# Minibinder variants against a YCII-related domain

The target is a YCII-related domain-containing protein from Bacteroidota.

Target sequence: MSYLKLIWDFRGPNSKQIAKHHEKHLREFFDLEKKQLINSGVESLNISHNIAFVIIEKSDLEYIKTSLKPNRGQTVT

Starting minibinder: MNNNLDDLADREMLEQPMRLYAALAKHGRGEEFARDFVASIDSPELIARAMSFAKVYMAQSPEQRALFARLYELLEAKRQ

Structure prediction before any mutation:
């Protein structure tokens, strides 16, 4: 089973709050679109660089990529 | 002097929320997103930049004009 981590990067003084806001509404988007969300979260890479992420099944990649254009993606294992 | 790094940071910081805003607006949830977004930012500089981005999006289509005019209005009210 192959999962993907899709990442949105936020940089700057407000980036933690914006990343948290983004993650909250990403969850809402998946609920409204009836797409499975394996997991989601926020990570602080440093004080000025925070990310929001989702974990999805590979089969949903093209839909989410086209709809939301995350900044980057990684295979999860 | 060209500030390409600042332009990229602005794009990452603001373009992604604007895209998600439009996506949620299709489900009738744009107002809640916009109010939460405005509440999450405190920087006068970021507020001004968000207003500038909203203006750019307003120019792209009649549909985006109405949507981003609302976001602009909320940002302007917070700036006051």

All structures and binding effects here come from computation, not measurement.

## D7I+L24M+S40I

Binder D7 has no steady target contact, L24 rests against target H25, E28 and F29, and binder S40 touches target Q17. The predicted affinity of the variant roughly equals that of the starting design, which remains the running best.

I7 stays clear of the target, M24 trades target H25 for L32, and I40 extends to target I18 and H21. Losses elsewhere may offset the gains.

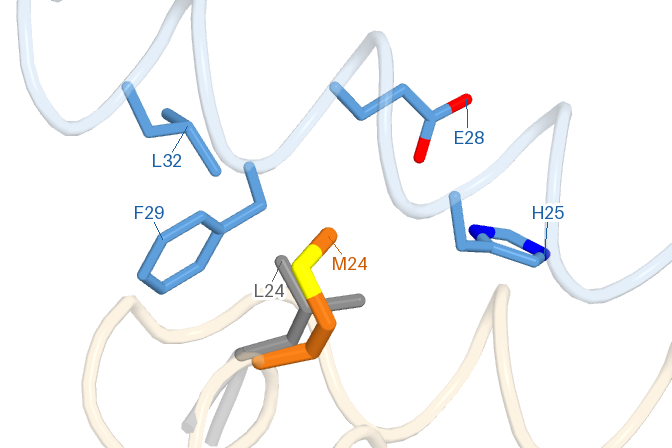
L24M is shown with the old side chain in gray, the new one in orange, and target H25, E28, F29 and L32 in blue. The close-ups each come from a single predicted structure, whose polar contacts are dashed; the text counts only contacts that most of the models share.

## Q16L

Binder Q16 lies against target W8 and F10, hydrogen bonding to W8 and the K69 backbone. The interface with Q16L is likely far worse than that of the running best.

Leucine touches target W8 and K69 but forms neither bond, suggesting that this site needs a polar tip.

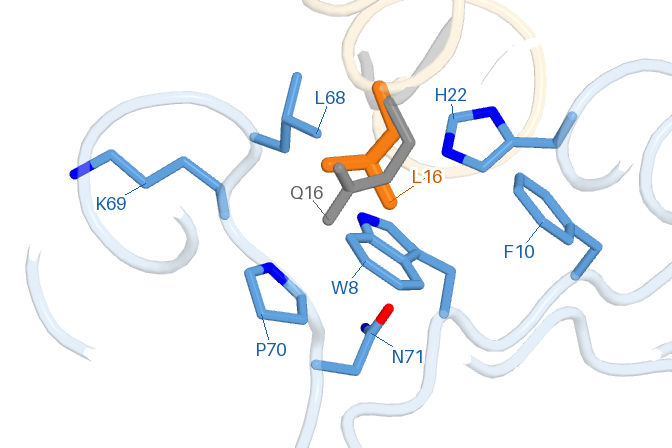
Q16L is shown with target W8, F10, K69 and N71.

## Q16V

Valine replaces the same glutamine, the hydrogen-bond partner of target W8 and K69. This variant is predicted to be a weaker binder than the running best.

V16 reaches only target W8, and binder M13 and P17 lose target F10. The missing amide is again the likely cause, though the contacts do not explain why valine costs less than leucine.

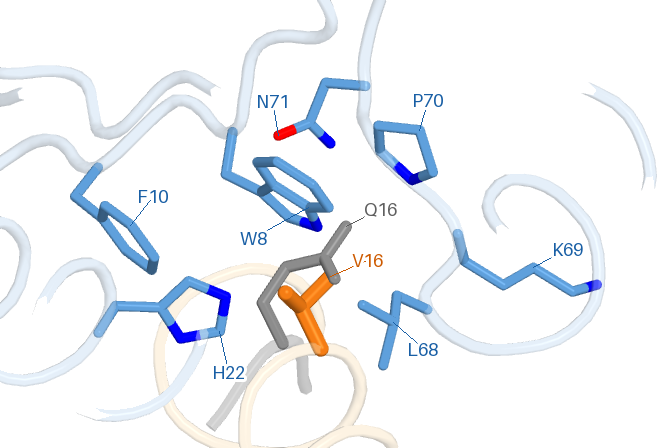
Q16V is shown with target W8, F10, K69 and N71.

## L24W

Binder L24, in the first helix, meets H25, E28 and F29 on a target helix. Here L24W sharply lowers predicted binding.

No reliable bound arrangement emerges. The indole may be too large to fit between the helices.

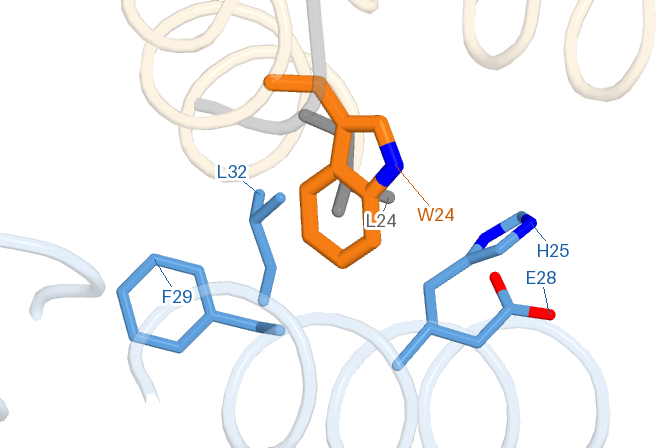
L24W is shown with target H25, E28, F29 and L32.

## A23S

The methyl of binder A23 sits against target F29. The computed affinity conferred by A23S trails that of the running best.

Serine keeps that contact, while the binder loop at D42 and S43 loses its backbone hydrogen bonds to target N14. A short hydroxyl beside an aromatic ring may shed water without finding a new partner.

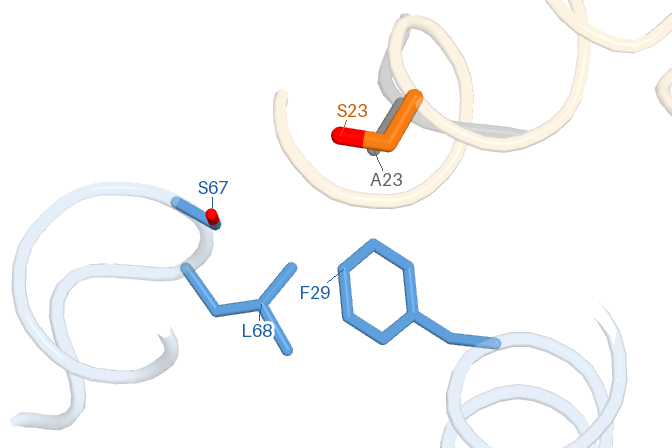
A23S is shown with target F29, S67 and L68.

## P17V

Binder P17 lies within the first helix and contacts target F10. P17V likely gives a better interface than the running best, and it is carried forward.

V17 only grazes target I18 and H22. Binder F37 gains target I18, and binder E32 forms a salt bridge with target K24, while the bridge from binder E12 to target R11 disappears. Proline lacks a backbone NH, so replacing it may let the helix settle more comfortably.

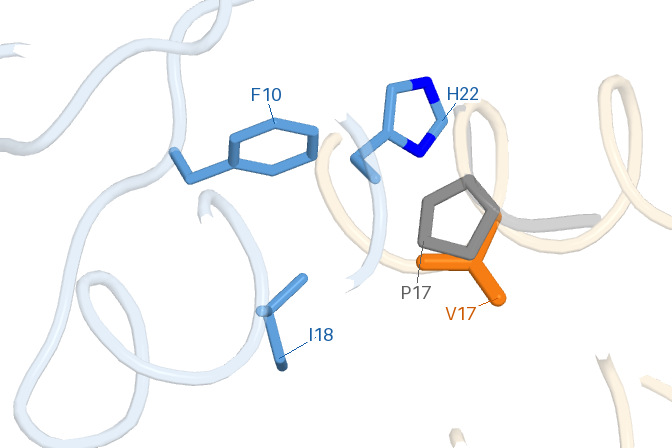
P17V is shown with target F10, I18 and H22.

## A23T+H27L+S43Q

Binder A23 touches target F29, H27 touches target L32 and hydrogen bonds to target E33, and binder S43 brushes target N14. The variant is expected to bind about as well as the running best and is not kept.

T23 and L27 preserve the nonpolar contacts, the bond to target E33 goes, and Q43 meets target P13. That bond appears dispensable, at least in this combination.

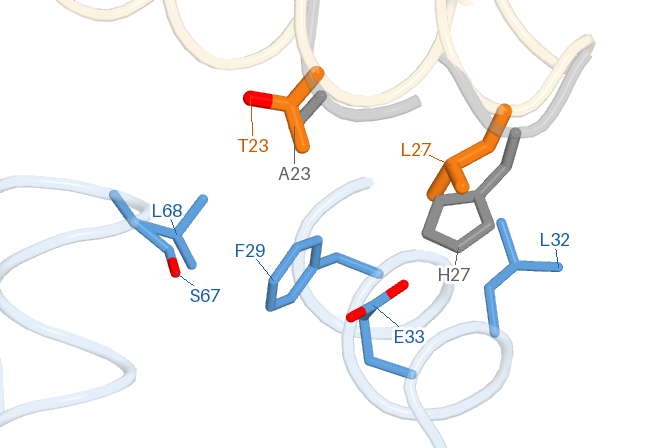
H27L and A23T are shown with target F29, L32 and E33.

## M13F

Binder M13 nestles against target F10 and I18. Here M13F greatly lowers modelled binding.

Phenylalanine touches the same pair, but binder Q16 loses a hydrogen bond to target N71 that is present in the running best. The rigid ring may disturb its neighbors where flexible methionine adapts.

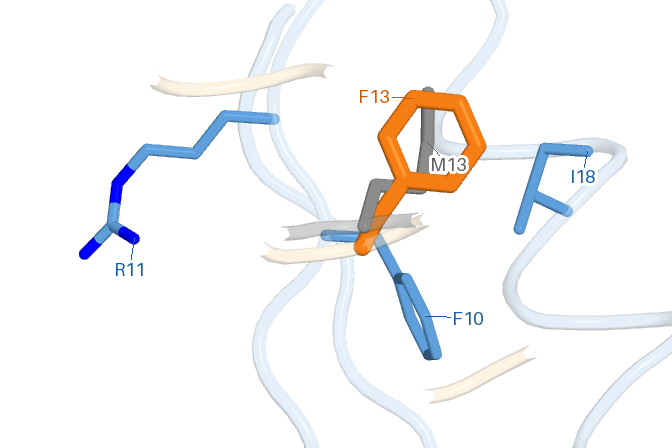
M13F is shown with target F10, R11 and I18.

## A9V

Binder A9 only just reaches target R11. The predicted affinity with A9V about equals that of the running best, so alanine stays.

Valine makes fuller contact with target R11, probably too peripheral to matter.

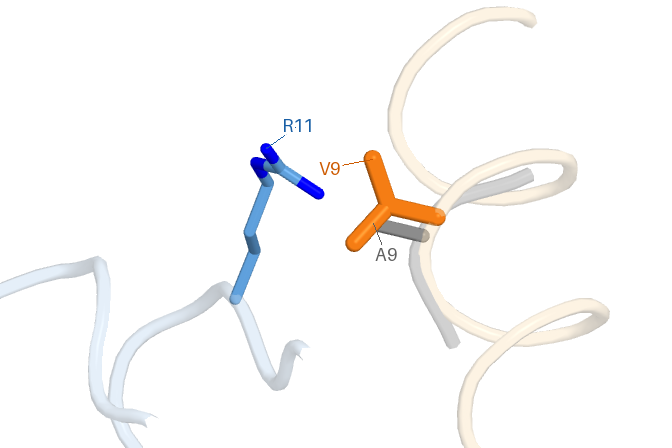
A9V is shown with target R11.

## Q16E+L24I+F33Y

Binder Q16 hydrogen bonds to target W8, N71 and the K69 backbone. Binder L24 meets target H25, E28 and F29, and binder F33 meets target H21 and H25. The variant's interface is likely worse than that of the running best.

Of those three bonds, E16 retains only the one to target N71. I24 adds target L32, and Y33 loses a backbone hydrogen bond to target H21. Glutamate cannot donate hydrogen bonds as glutamine does, a plausible cause that this variant does not isolate.

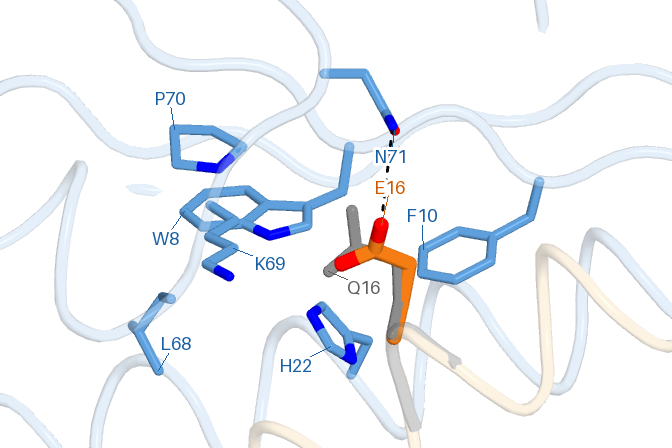
Q16E is shown with target W8, F10, K69 and N71.

## Q16H+D36L+F37K

Binder Q16 bonds to target W8, K69 and N71. Binder D36 forms a salt bridge with target K24 and a hydrogen bond with target H25, and binder F37 covers target I18 and H21. The variant is predicted to be a much weaker binder than the running best.

Its placement on the target is uncertain. Disrupting polar and nonpolar contacts at three sites is probably too much to absorb.

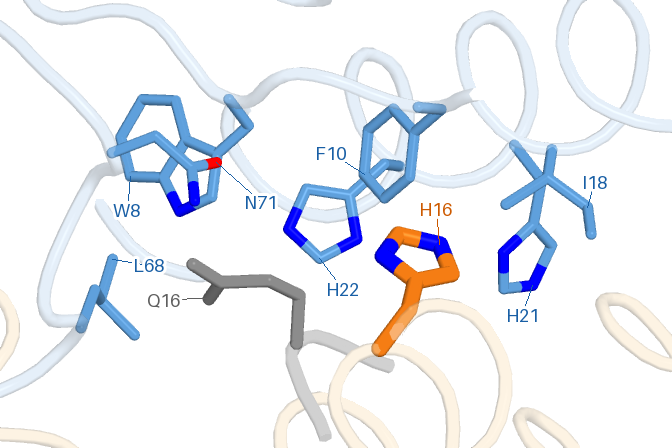
Q16H is laid onto the earlier design's pose beside target W8, F10 and N71.

## F37Y

Binder F37, in the second helix, leans on target I18 and H21. Here F37Y lowers predicted binding.

Tyrosine keeps target H21 but loses I18, perhaps because its hydroxyl fits poorly near that nonpolar side chain.

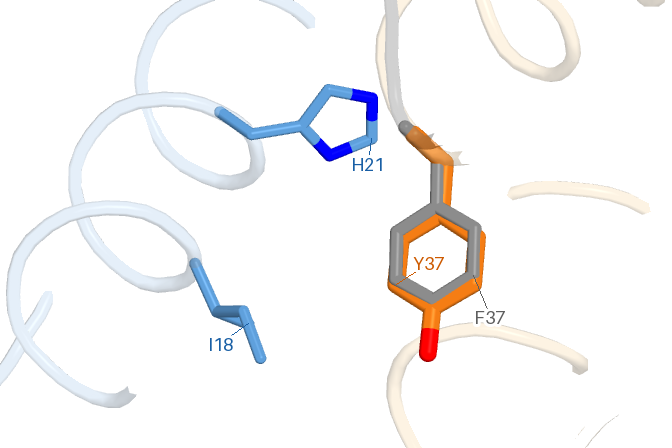
F37Y is shown with target I18 and H21.

## L20V

Binder L20 sits among target H22, H25, L26 and F29. The computed affinity conferred by L20V falls far behind that of the running best.

Valine loses target L26 and F29, and binder Q16 loses its bond to target N71. The shorter side chain probably leaves a central pocket underfilled.

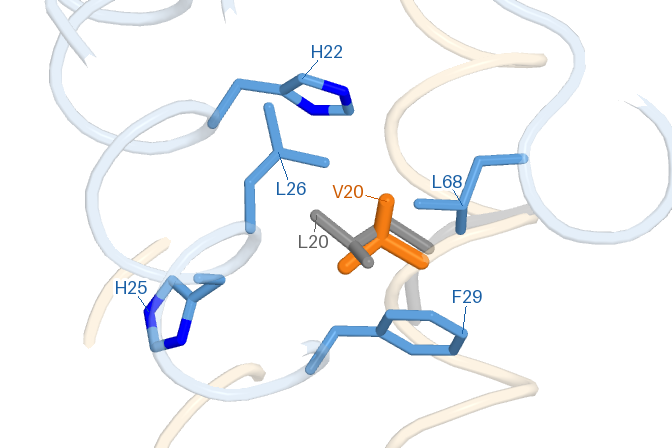
L20V is shown with target H22, H25, L26 and F29.

## R29Y

Binder R29 forms a salt bridge with target E28 and lies along target L32. The R29Y interface is likely much worse than that of the running best.

The complex has no dependable predicted structure. Loss of the charge pair, a poorly fitting ring, or both could be responsible.

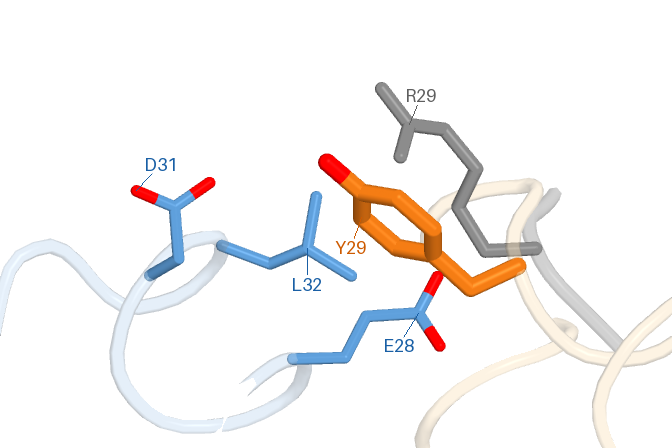
R29Y is laid onto the earlier design's pose beside target E28, D31 and L32.

## L20E+A23Y+F37S

Binder L20 and A23 share target F29, with L20 also touching target H22, H25 and L26. Binder F37 covers target I18 and H21. The variant is expected to bind far more weakly than the running best.

It cannot be placed with confidence. Burying a charge at binder position 20 is a likely liability, though the other changes may contribute.

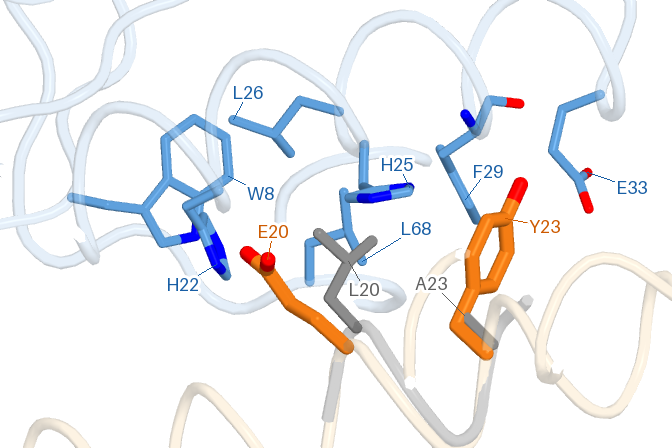
L20E and A23Y are laid onto the earlier design's pose beside target H22, H25, L26 and F29.

## L20F+L24F+F33L

Binder L20, L24 and F33 surround target H25. Both leucines also touch target F29, and the phenylalanine touches target H21. Here the combination lowers modelled binding by a wide margin.

F20 trades target F29 for L68, F24 keeps its partners, and L33 loses target H21. All three remain hydrophobic, so shape appears to matter.

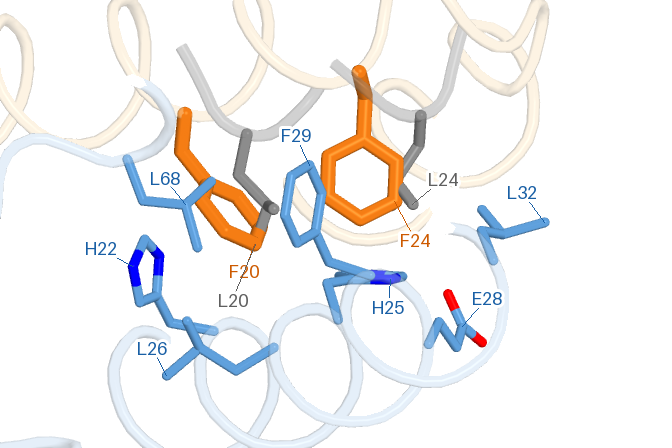
L20F and L24F are shown with target H22, H25, F29 and L68.

## A23Q+S40I+S43D

Binder A23 contacts target F29, while binder S40 and S43 skim target Q17 and N14, respectively. The predicted affinity of this variant exceeds that of the running best, and all three changes are carried forward.

Q23 keeps target F29 and hydrogen bonds to the target S67 backbone. I40 spreads across target N14, Q17, I18 and H21, and D43 has no steady contact. Glutamine may succeed by reaching a partner that serine cannot, and isoleucine plausibly buries more surface. Neither can take sole credit, and S40I gives no net gain in its earlier combination.

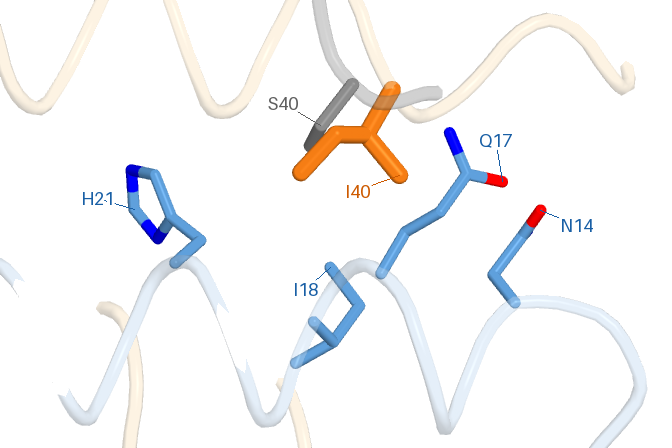
S40I is shown with target N14, Q17, I18 and H21.

## A9R

Binder A9 still makes only glancing contact with target R11. The A9R interface is likely about equal to that of the running best, which stays unchanged.

Arginine lies against target R11 and G12. As with valine, extra contact at this edge seems to add little.

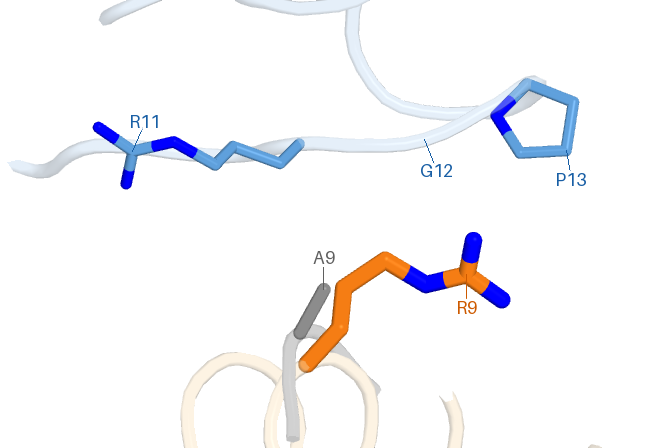
A9R is shown with target R11, G12 and P13.

## P17V+A23Q+S40I+S43D

The best design overall carries these four changes and is predicted to bind better than the start, with a confidently modelled interface.

Final sequence: MNNNLDDLADREMLEQVMRLYAQLAKHGRGEEFARDFVAIIDDPELIARAMSFAKVYMAQSPEQRALFARLYELLEAKRQ

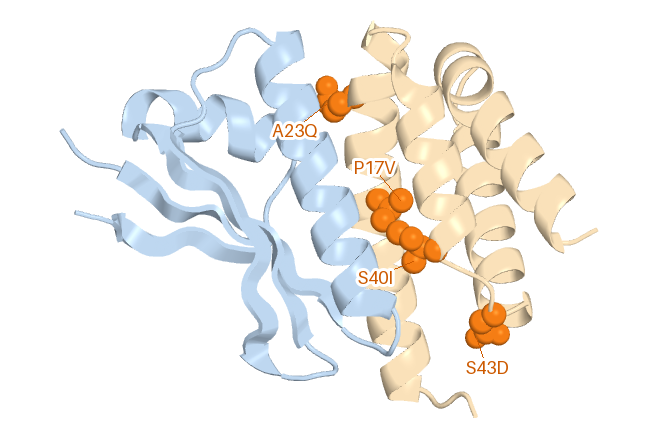
The final complex shows the target in pale blue, the binder in pale orange, and the side chains of P17V+A23Q+S40I+S43D as orange spheres.

## What this target wants from a binder

The predictions favor closely fitted nonpolar side chains along the target helix from I18 to F29: leucine at binder positions 20 and 24, and phenylalanine at 37 and probably 33. Next to target F10, they favor flexible methionine at binder position 13 and valine over proline at 17.

Among polar binder residues, they favor Q16 for hydrogen bonds to target W8 and the K69 backbone, and R29 near target E28 and L32. Binder E32 and D36 pair with target K24, though neither is tested alone. Binder Q23, I40 and D43 are favored as a set.

The predictions argue against removing the amide at binder position 16, shortening L20, or introducing F13, W24, Y29, Y37 or S23 into the binder. Enlarging binder position 9 adds contact without an expected gain in affinity.